The target was the putative auto-transporter adhesin head GIN domain-containing protein from Duganella flavida.

Target sequence: MKKLMKAAMLAAVLGSGAHAALAADVTSENRSVDARAVKIELDGVISLKVKQGPTATLTIYGEADALKKVVVEQSGETLHIGTQKMSSFNFGNKRELRAELTLPNLQQLTSSGVGATEMNGFNGDNLRLALDGAGSVKVDAQYRNIDVRLGGVGSMTVNASARGMGSISWQ

Starting minibinder sequence: DPPMRITLVNPDPNTAGPFSKLDKWTAEELEELIDDLSVFADMLRDDPDVADPAHRERVYNAVIELIEMAKEELAKKQ

The two are predicted to dock like this:
Amino acid sequence: MKKLMKAAMLAAVLGSGAHAALAADVTSENRSVDARAVKIELDGVISLKVKQGPTATLTIYGEADALKKVVVEQSGETLHIGTQKMSSFNFGNKRELRAELTLPNLQQLTSSGVGATEMNGFNGDNLRLALDGAGSVKVDAQYRNIDVRLGGVGSMTVNASARGMGSISWQ
Amino acid sequence: DPPMRITLVNPDPNTAGPFSKLDKWTAEELEELIDDLSVFADMLRDDPDVADPAHRERVYNAVIELIEMAKEELAKKQ
Repeated sequence: MKKLMKAAMLAAVLGSGAHAALAADVTSENRSVDARAVKIELDGVISLKVKQGPTATLTIYGEADALKKVVVEQSGETLHIGTQKMSSFNFGNKRELRAELTLPNLQQLTSSGVGATEMNGFNGDNLRLALDGAGSVKVDAQYRNIDVRLGGVGSMTVNASARGMGSISWQ
Repeated sequence: DPPMRITLVNPDPNTAGPFSKLDKWTAEELEELIDDLSVFADMLRDDPDVADPAHRERVYNAVIELIEMAKEELAKKQ
């Protein structure tokens, strides 16, 4: 609906001048996650918001066919979130995926894919952050030590509130 | 104690290790990279919350440059 066709007779034939058919419907799906997860590995094409909370939950948002491409696997303390291949020929503009994750604790977040990541509300001793793909990472957290690596393309912003001695190191 | 804020930006895909050897990628891998990066470029253009506002344009330009680099390598394989 971004492009309007204007013809001299559009008022006379105006049945569909302003189209209401817009983007594909966004839906959601809950996925199982265990609170032992303290390390997140993100790849593929998906954005993540992760927040501190007492109950581990994961909800994925997107167009229904795109949601079927989301892979969630947990092995002990490591949670992997990724996507299978979604060609633009088959999916067009319906490839935007977002995850909302709640975990009690977090020690490591690594993004090797493409997307935007926000991390809020966590505290602890040590946090390791890495962006190896293409994207943005924004973190608001209270850790004694934070290690940051930007190996890929994009940006990482870390807001740390001091609560005792802390350090941030980066490369 | 005041909050501490640090921002790291890599606006130059030529210095990004993961993408330093695009000439060794297959055509299929390059096509997939272009497709994936295009999604993120659209997000950066359309959603003001996707990246730190002070750096969004620099990140966007870096993503566009990476797309162009991948397209150049793909053209050599076709």

All structures and binding effects described here were computed rather than measured.

## Variant 1: V9I/L37Y

Compared with the starting design, V9I/L37Y was predicted to bind much more weakly. Both larger side chains turned marginal contacts into packing: I9, on the binder's first strand, against target S155, and Y37, on its first helix, against target V114 and A134. Binder V39 lost contact with target R95. These contacts did not readily explain so large a decline, and neither change was isolated.

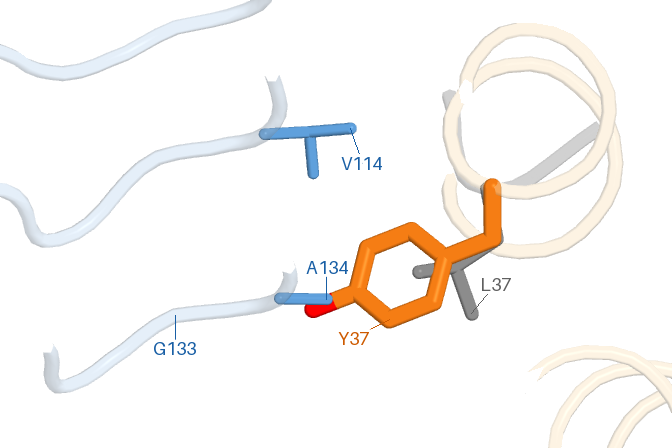
L37Y near target V114, G133 and A134, with the old side chain in gray, the new one in orange and target residues in blue. These views use one predicted model apiece and draw its polar contacts as dashes; the description keeps to bonds found in a majority of the models.

## Variant 2: D49E

Modelling suggested that D49E left binding essentially unchanged. This binder loop residue hydrogen-bonded to target K138 through its backbone, which a longer acidic side chain could do equally well. Neighboring binder V50 exchanged its backbone hydrogen bond to target S136 for packing on target A116. The starting design remained the current lead.

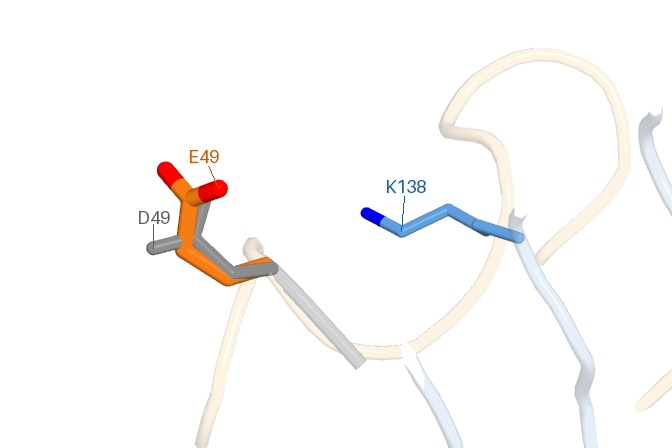
D49E beside target K138.

## Variant 3: M4G

M4G left the binder about as potent as the current lead in the prediction. Glycine gave up the methionine's packing on target I168 but preserved the backbone hydrogen bond to target A160, suggesting that this end of the strand relied mainly on its main chain. Binder V50 again traded target S136 for A116. The change was not retained.

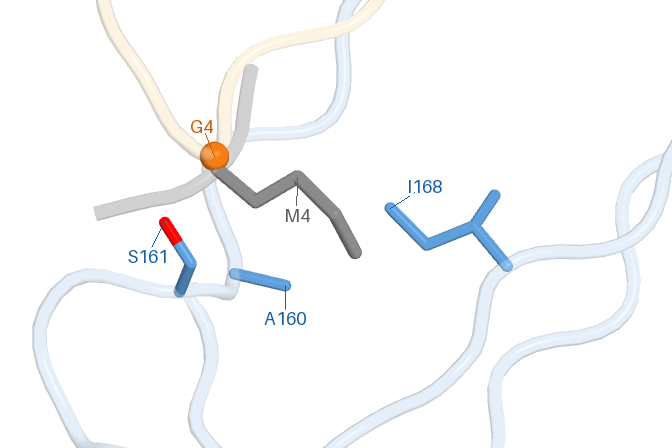
M4G with target A160, S161 and I168.

## Variant 4: M4I/F40Y

Against the current lead, M4I/F40Y was computed to bind more weakly, and it was dropped. Binder I4 kept the bond to target A160 but lost I168. On the first helix, Y40 still covered target V114, G115, A134 and G135, and added hydrogen bonds to the backbone of G135 and S136. Binder D36 gained packing on target V114, while D49 lost its bond to target K138.

Because M4G had been tolerated, tyrosine was the likelier cause, although it was not tested alone. Its new hydrogen bonds may not have repaid the cost of removing water from the hydroxyl.

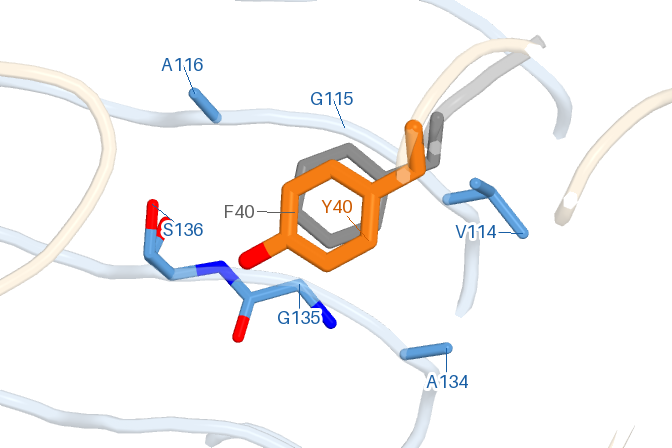
F40Y over target V114, G115, A116, A134, G135 and S136.

## Variant 5: L37A

The calculations indicated that L37A greatly weakened binding, so leucine was kept. It had only grazed target V114 and A134, and alanine made no consistent target contact. So small a loss hardly explained the outcome. Leucine may instead have supported the binder's own packing and positioned the first helix, a role that could also have been disturbed by the bulkier tyrosine.

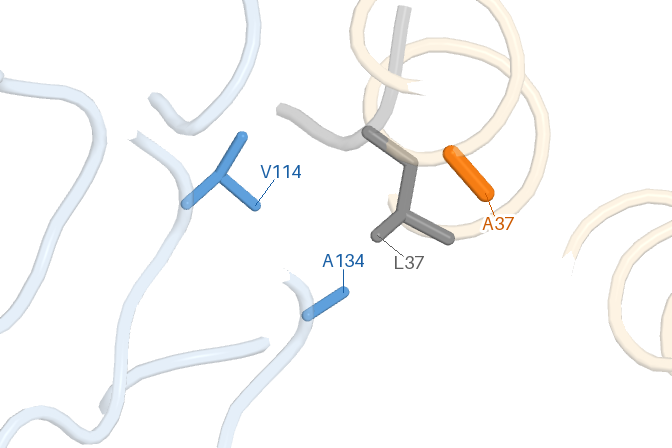
L37A near target V114 and A134.

## Variant 6: L8I/G17M

L8I/G17M rendered the binder more potent in the prediction, and the variant became the current lead. Like leucine, binder I8 packed on hydrophobic target V148, L150 and W170 and paired with the M156 backbone. Loop residue M17 kept glycine's backbone hydrogen bond to target G151. The unchanged contacts did not explain the gain. Isoleucine's preference for strands or reduced loop flexibility could have contributed, but the changes were not separated.

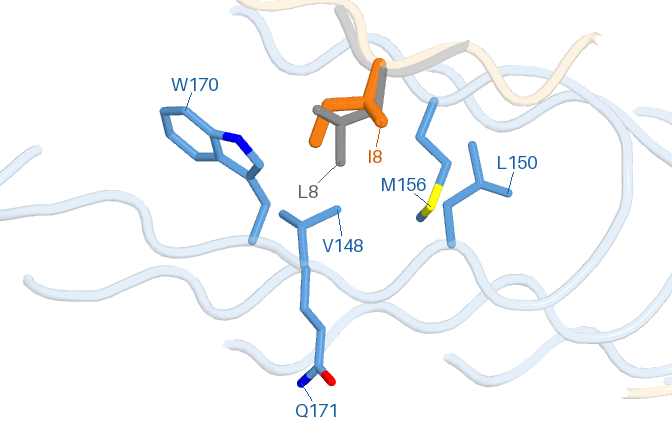
L8I among target V148, L150, M156, W170 and Q171.

## Variant 7: I6L/E32D

I6L/E32D and the current lead were predicted to bind about equally. On the strand, binder L6 retained the backbone bond to target V158 and packing on I168, but lost W170. On the first helix, the shorter D32 still packed and formed a salt bridge with target K85. These conservative changes apparently preserved enough of the original chemistry, and neither was carried forward.

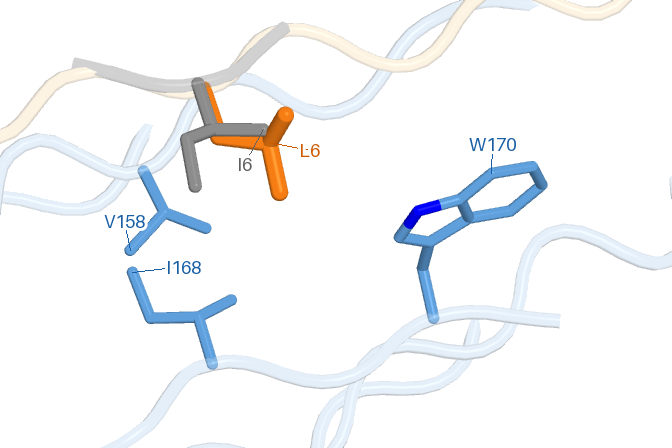
I6L with target V158, I168 and W170.

## Variant 8: D52E

Modelling suggested that D52E had little effect on binding. The binder's loop aspartate had lain just within reach of target K138 and T157, whereas the longer glutamate packed on T157. It formed no salt bridge with the lysine, and the added contact was probably too peripheral to matter. Aspartate was kept.

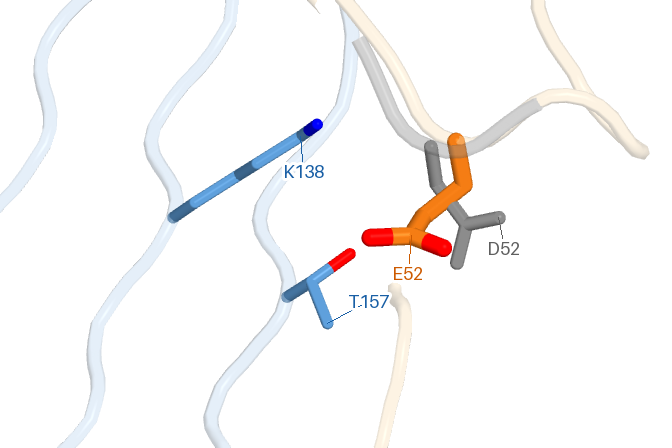
D52E near target K138 and T157.

## Variant 9: R5K

R5K left the binder's predicted potency close to that of the current lead and was not adopted. The strand arginine had rested on target T157 and N159, while lysine reached only T157. Binder T7 gained packing on the same threonine, and binder D36 gained a salt bridge with target R95. Either long, basic side chain appeared to suit this polar surface.

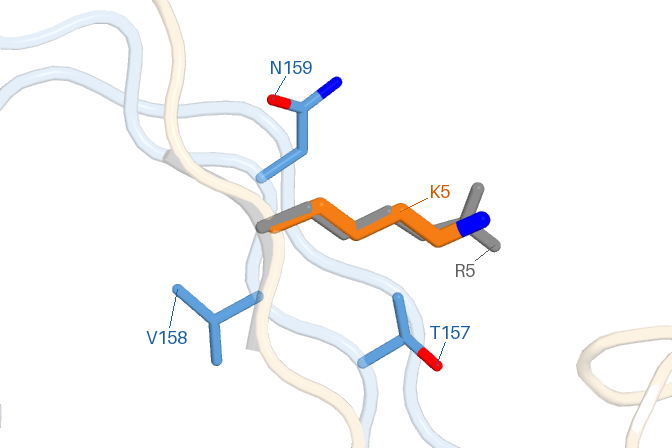
R5K beside target T157, V158 and N159.

## Variant 10: D1S/I8L

D1S/I8L was computed to bind about as well as the current lead, which was kept. At the binder's N terminus, serine touched target A162 as aspartate had. The restored binder L8 kept target V148, W170 and the M156 backbone bond, but lost L150. Tolerance of this reversal suggested that G17M had contributed to the earlier gain, although the accompanying D1S left this uncertain.

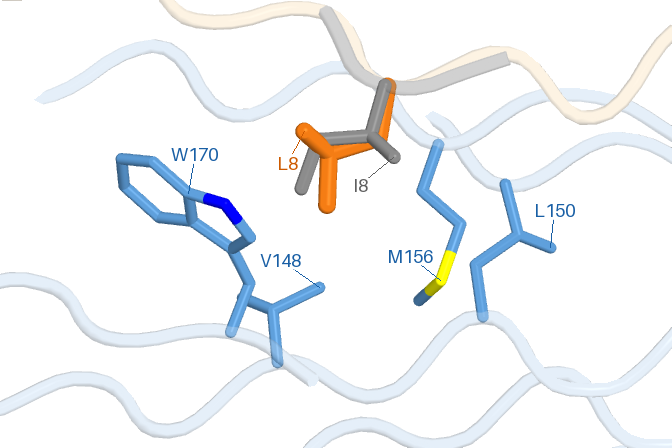
I8L among target V148, L150, M156 and W170.

## Variant 11: R5N/N10E

The calculations indicated that R5N/N10E greatly weakened binding, and it was rejected. No reliable binding arrangement emerged, so new contacts could not be assigned. In the current lead, binder R5 lay on target T157 and N159. Binder N10 packed on target L150, hydrogen-bonded to the G152 backbone and paired with G154. Glutamate is longer, is charged and lacks asparagine's side-chain hydrogen-bond donor, so it may have fitted poorly, but R5N could also have contributed.

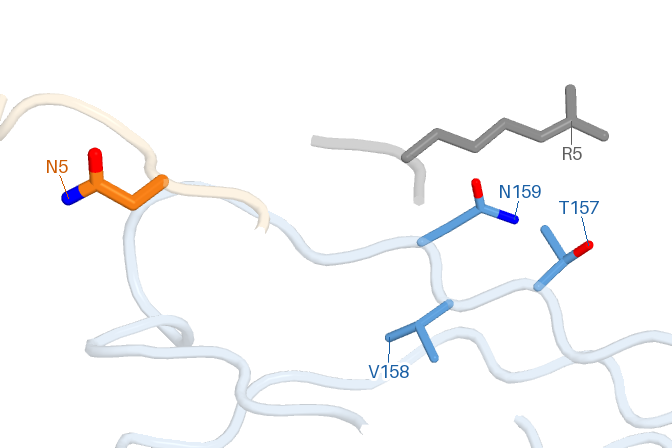
R5N near target T157, V158 and N159, with the variant superimposed on the earlier design's pose.

## Variant 12: V9L/P13I

V9L/P13I made the binder far less potent in the prediction and was discarded. Binder L9 packed on target S155 and loop residue I13 on target V153, where the original residues had made only glancing contact. However, binder P18, D35 and V39 lost their respective interactions with target G151, R95 and V45. Removing proline may have loosened the loop. Enlarging V9 could also have been responsible, since both paired variants that did so fared poorly.

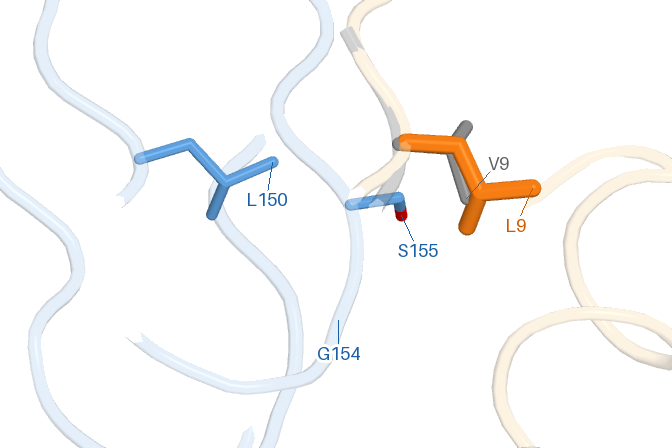
V9L with target L150, G154 and S155.

## Variant 13: N10F/D35Y

Relative to the current lead, N10F/D35Y was predicted to bind much more weakly and was set aside. Its placement on the target was too uncertain to interpret. Phenylalanine could not have reproduced the side-chain hydrogen bond from binder N10 to target G152, and its ring may have crowded that glycine-rich turn. On the first helix, D35 had bonded to target R95 through its backbone. This result and R5N/N10E both implicated N10 without isolating it.

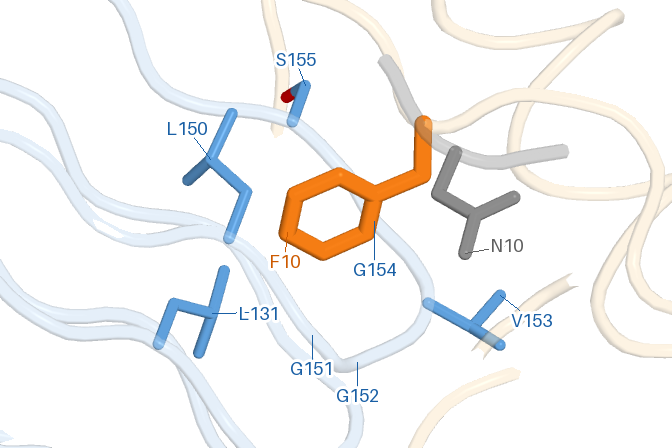
N10F near target L131, L150, G151, G152, V153, G154 and S155.

## Variant 14: F40V

Modelling suggested that F40V sharply weakened binding, so phenylalanine was retained. Its ring had covered target V114, G115, A134 and G135, whereas valine reached only V114. The binder shifted, losing the salt bridge from its E28 to target K85 and the backbone bond from its D35 to target R95. The target's small residues presumably offered a flat surface on which a broad, nonpolar ring could anchor the helix.

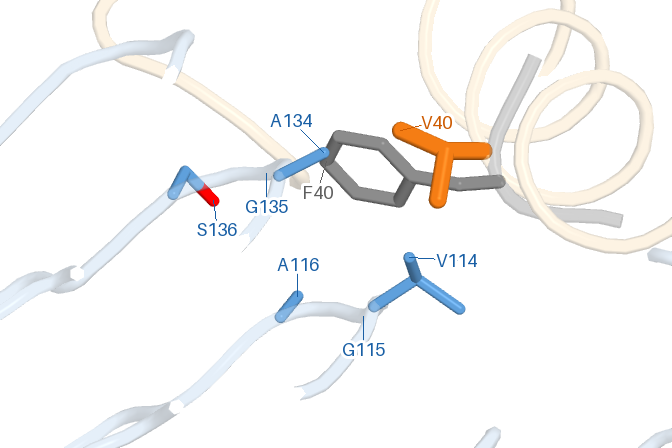
F40V over target V114, G115, A116, A134, G135 and S136.

## Variant 15: I8V/V50T

I8V/V50T markedly reduced the binder's computed potency and was not kept. The shorter binder V8 retained target L150, W170 and the M156 backbone bond but no longer reached V148. Binder T50 lost stable target contact, including the backbone bond to S136, and adjacent D49 lost target K138. Binder F40 traded target A134 for A116, while P13 and L37 gained packing on target V153 and V114, respectively. An underfilled hydrophobic patch, a disturbed loop or both could have explained the decline.

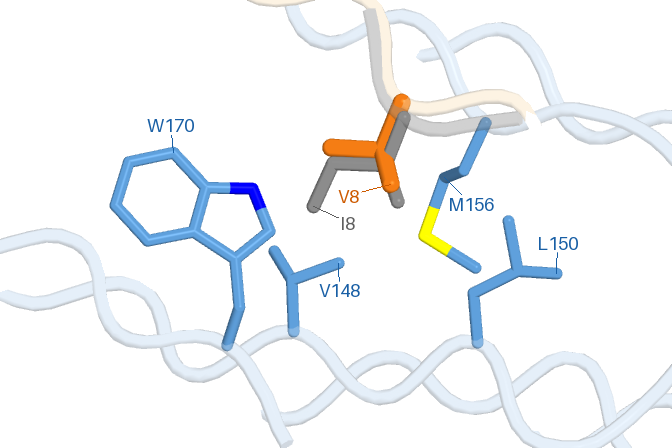
I8V among target V148, L150, M156 and W170.

## Variant 16: I6T

I6T and the current lead were expected to bind similarly, and isoleucine was kept. Threonine, also beta-branched and well suited to strands, preserved the backbone bond to target V158 and packing on W170 but lost I168. Together with I6L/E32D, this suggested that either side-chain contact was dispensable while the other and the strand pairing remained.

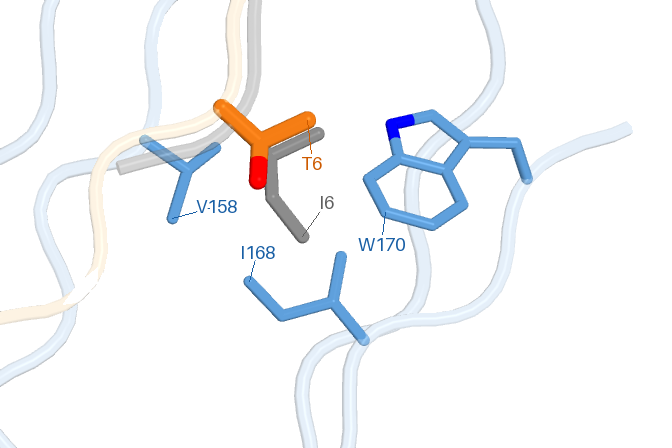
I6T with target V158, I168 and W170.

## Variant 17: L37I/D47V

The calculations indicated that L37I/D47V severely weakened binding, with no dependable model of the complex, and it was rejected. Binder L37 had only brushed target V114 and A134, and loop residue D47 had made no persistent target contact. An effect on the binder's own structure was therefore plausible. Isoleucine is less favorable in helices and might not have reproduced leucine's packing, although D47V could also have disrupted the loop.

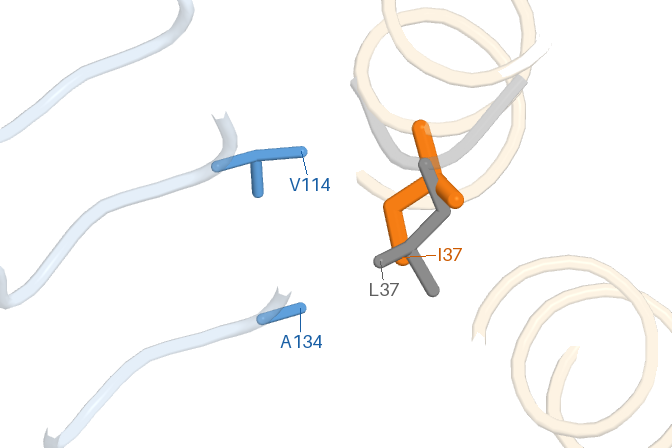
L37I near target V114 and A134.

## Variant 18: D36G

D36G rendered the binder more potent in the prediction and became the current lead. The aspartate on the first helix had packed on target V45, whereas glycine only skimmed V45 and V114. Binder F19, L37 and F40 gained packing on target A134, V114 and A116, respectively. Binder M17 and D35 lost their backbone bonds to target G151 and R95, and V39 left target V45. Removing a charged side chain from beside these valines may have allowed the helix to settle more closely.

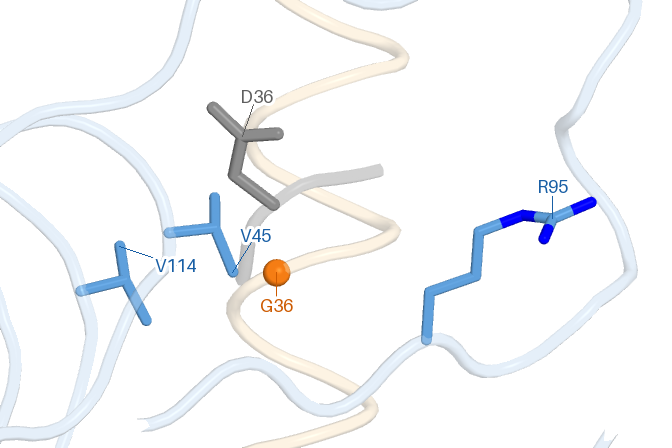
D36G with target V45, R95 and V114.

## Final design and interface requirements

The best design carried L8I/G17M/D36G. It was predicted to bind far better than the starting design, with a confidently modelled interface.

Final sequence: DPPMRITIVNPDPNTAMPFSKLDKWTAEELEELIDGLSVFADMLRDDPDVADPAHRERVYNAVIELIEMAKEELAKKQ

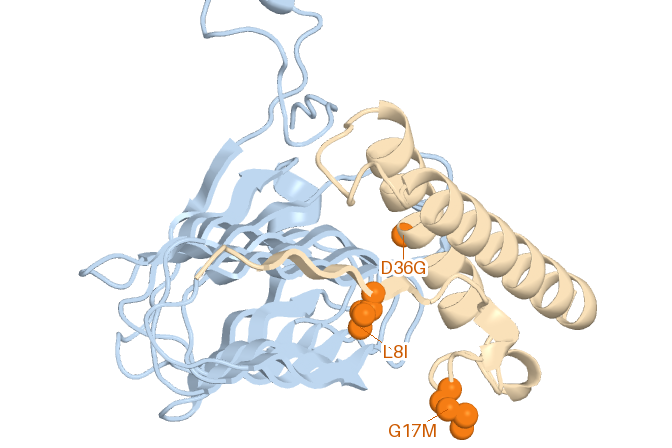
The final complex, with the target in pale blue, the binder in pale orange and side chains that differ from the start as orange spheres.

The predictions favored a binder strand whose residues 4, 6, 8 and 10 paired with the backbone of target A160, V158, M156 and G154. Isoleucine or leucine suited binder position 8, against target L150 and W170, and asparagine suited position 10, beside target G152. Binder positions 4 and 6 tolerated smaller side chains, and position 5 accepted arginine or lysine. In the following loop, M17 was retained, while P18 and F19 packed around target D132–A134 and G151–V153.

On the first helix, the predictions favored phenylalanine at position 40 over the target's small residues, leucine at 37 and glycine at 36. Binder V39 and D42 met target K94 through packing and a salt bridge, respectively, while the backbones of binder D49 and V50 bonded to target K138 and S136.

The clearest changes to avoid were shrinking binder F40 or L37. Evidence from paired changes also argued against replacing N10, enlarging V9, or placing valine at 8 or tyrosine at 40. Additional contacts alone did not reliably improve predicted binding.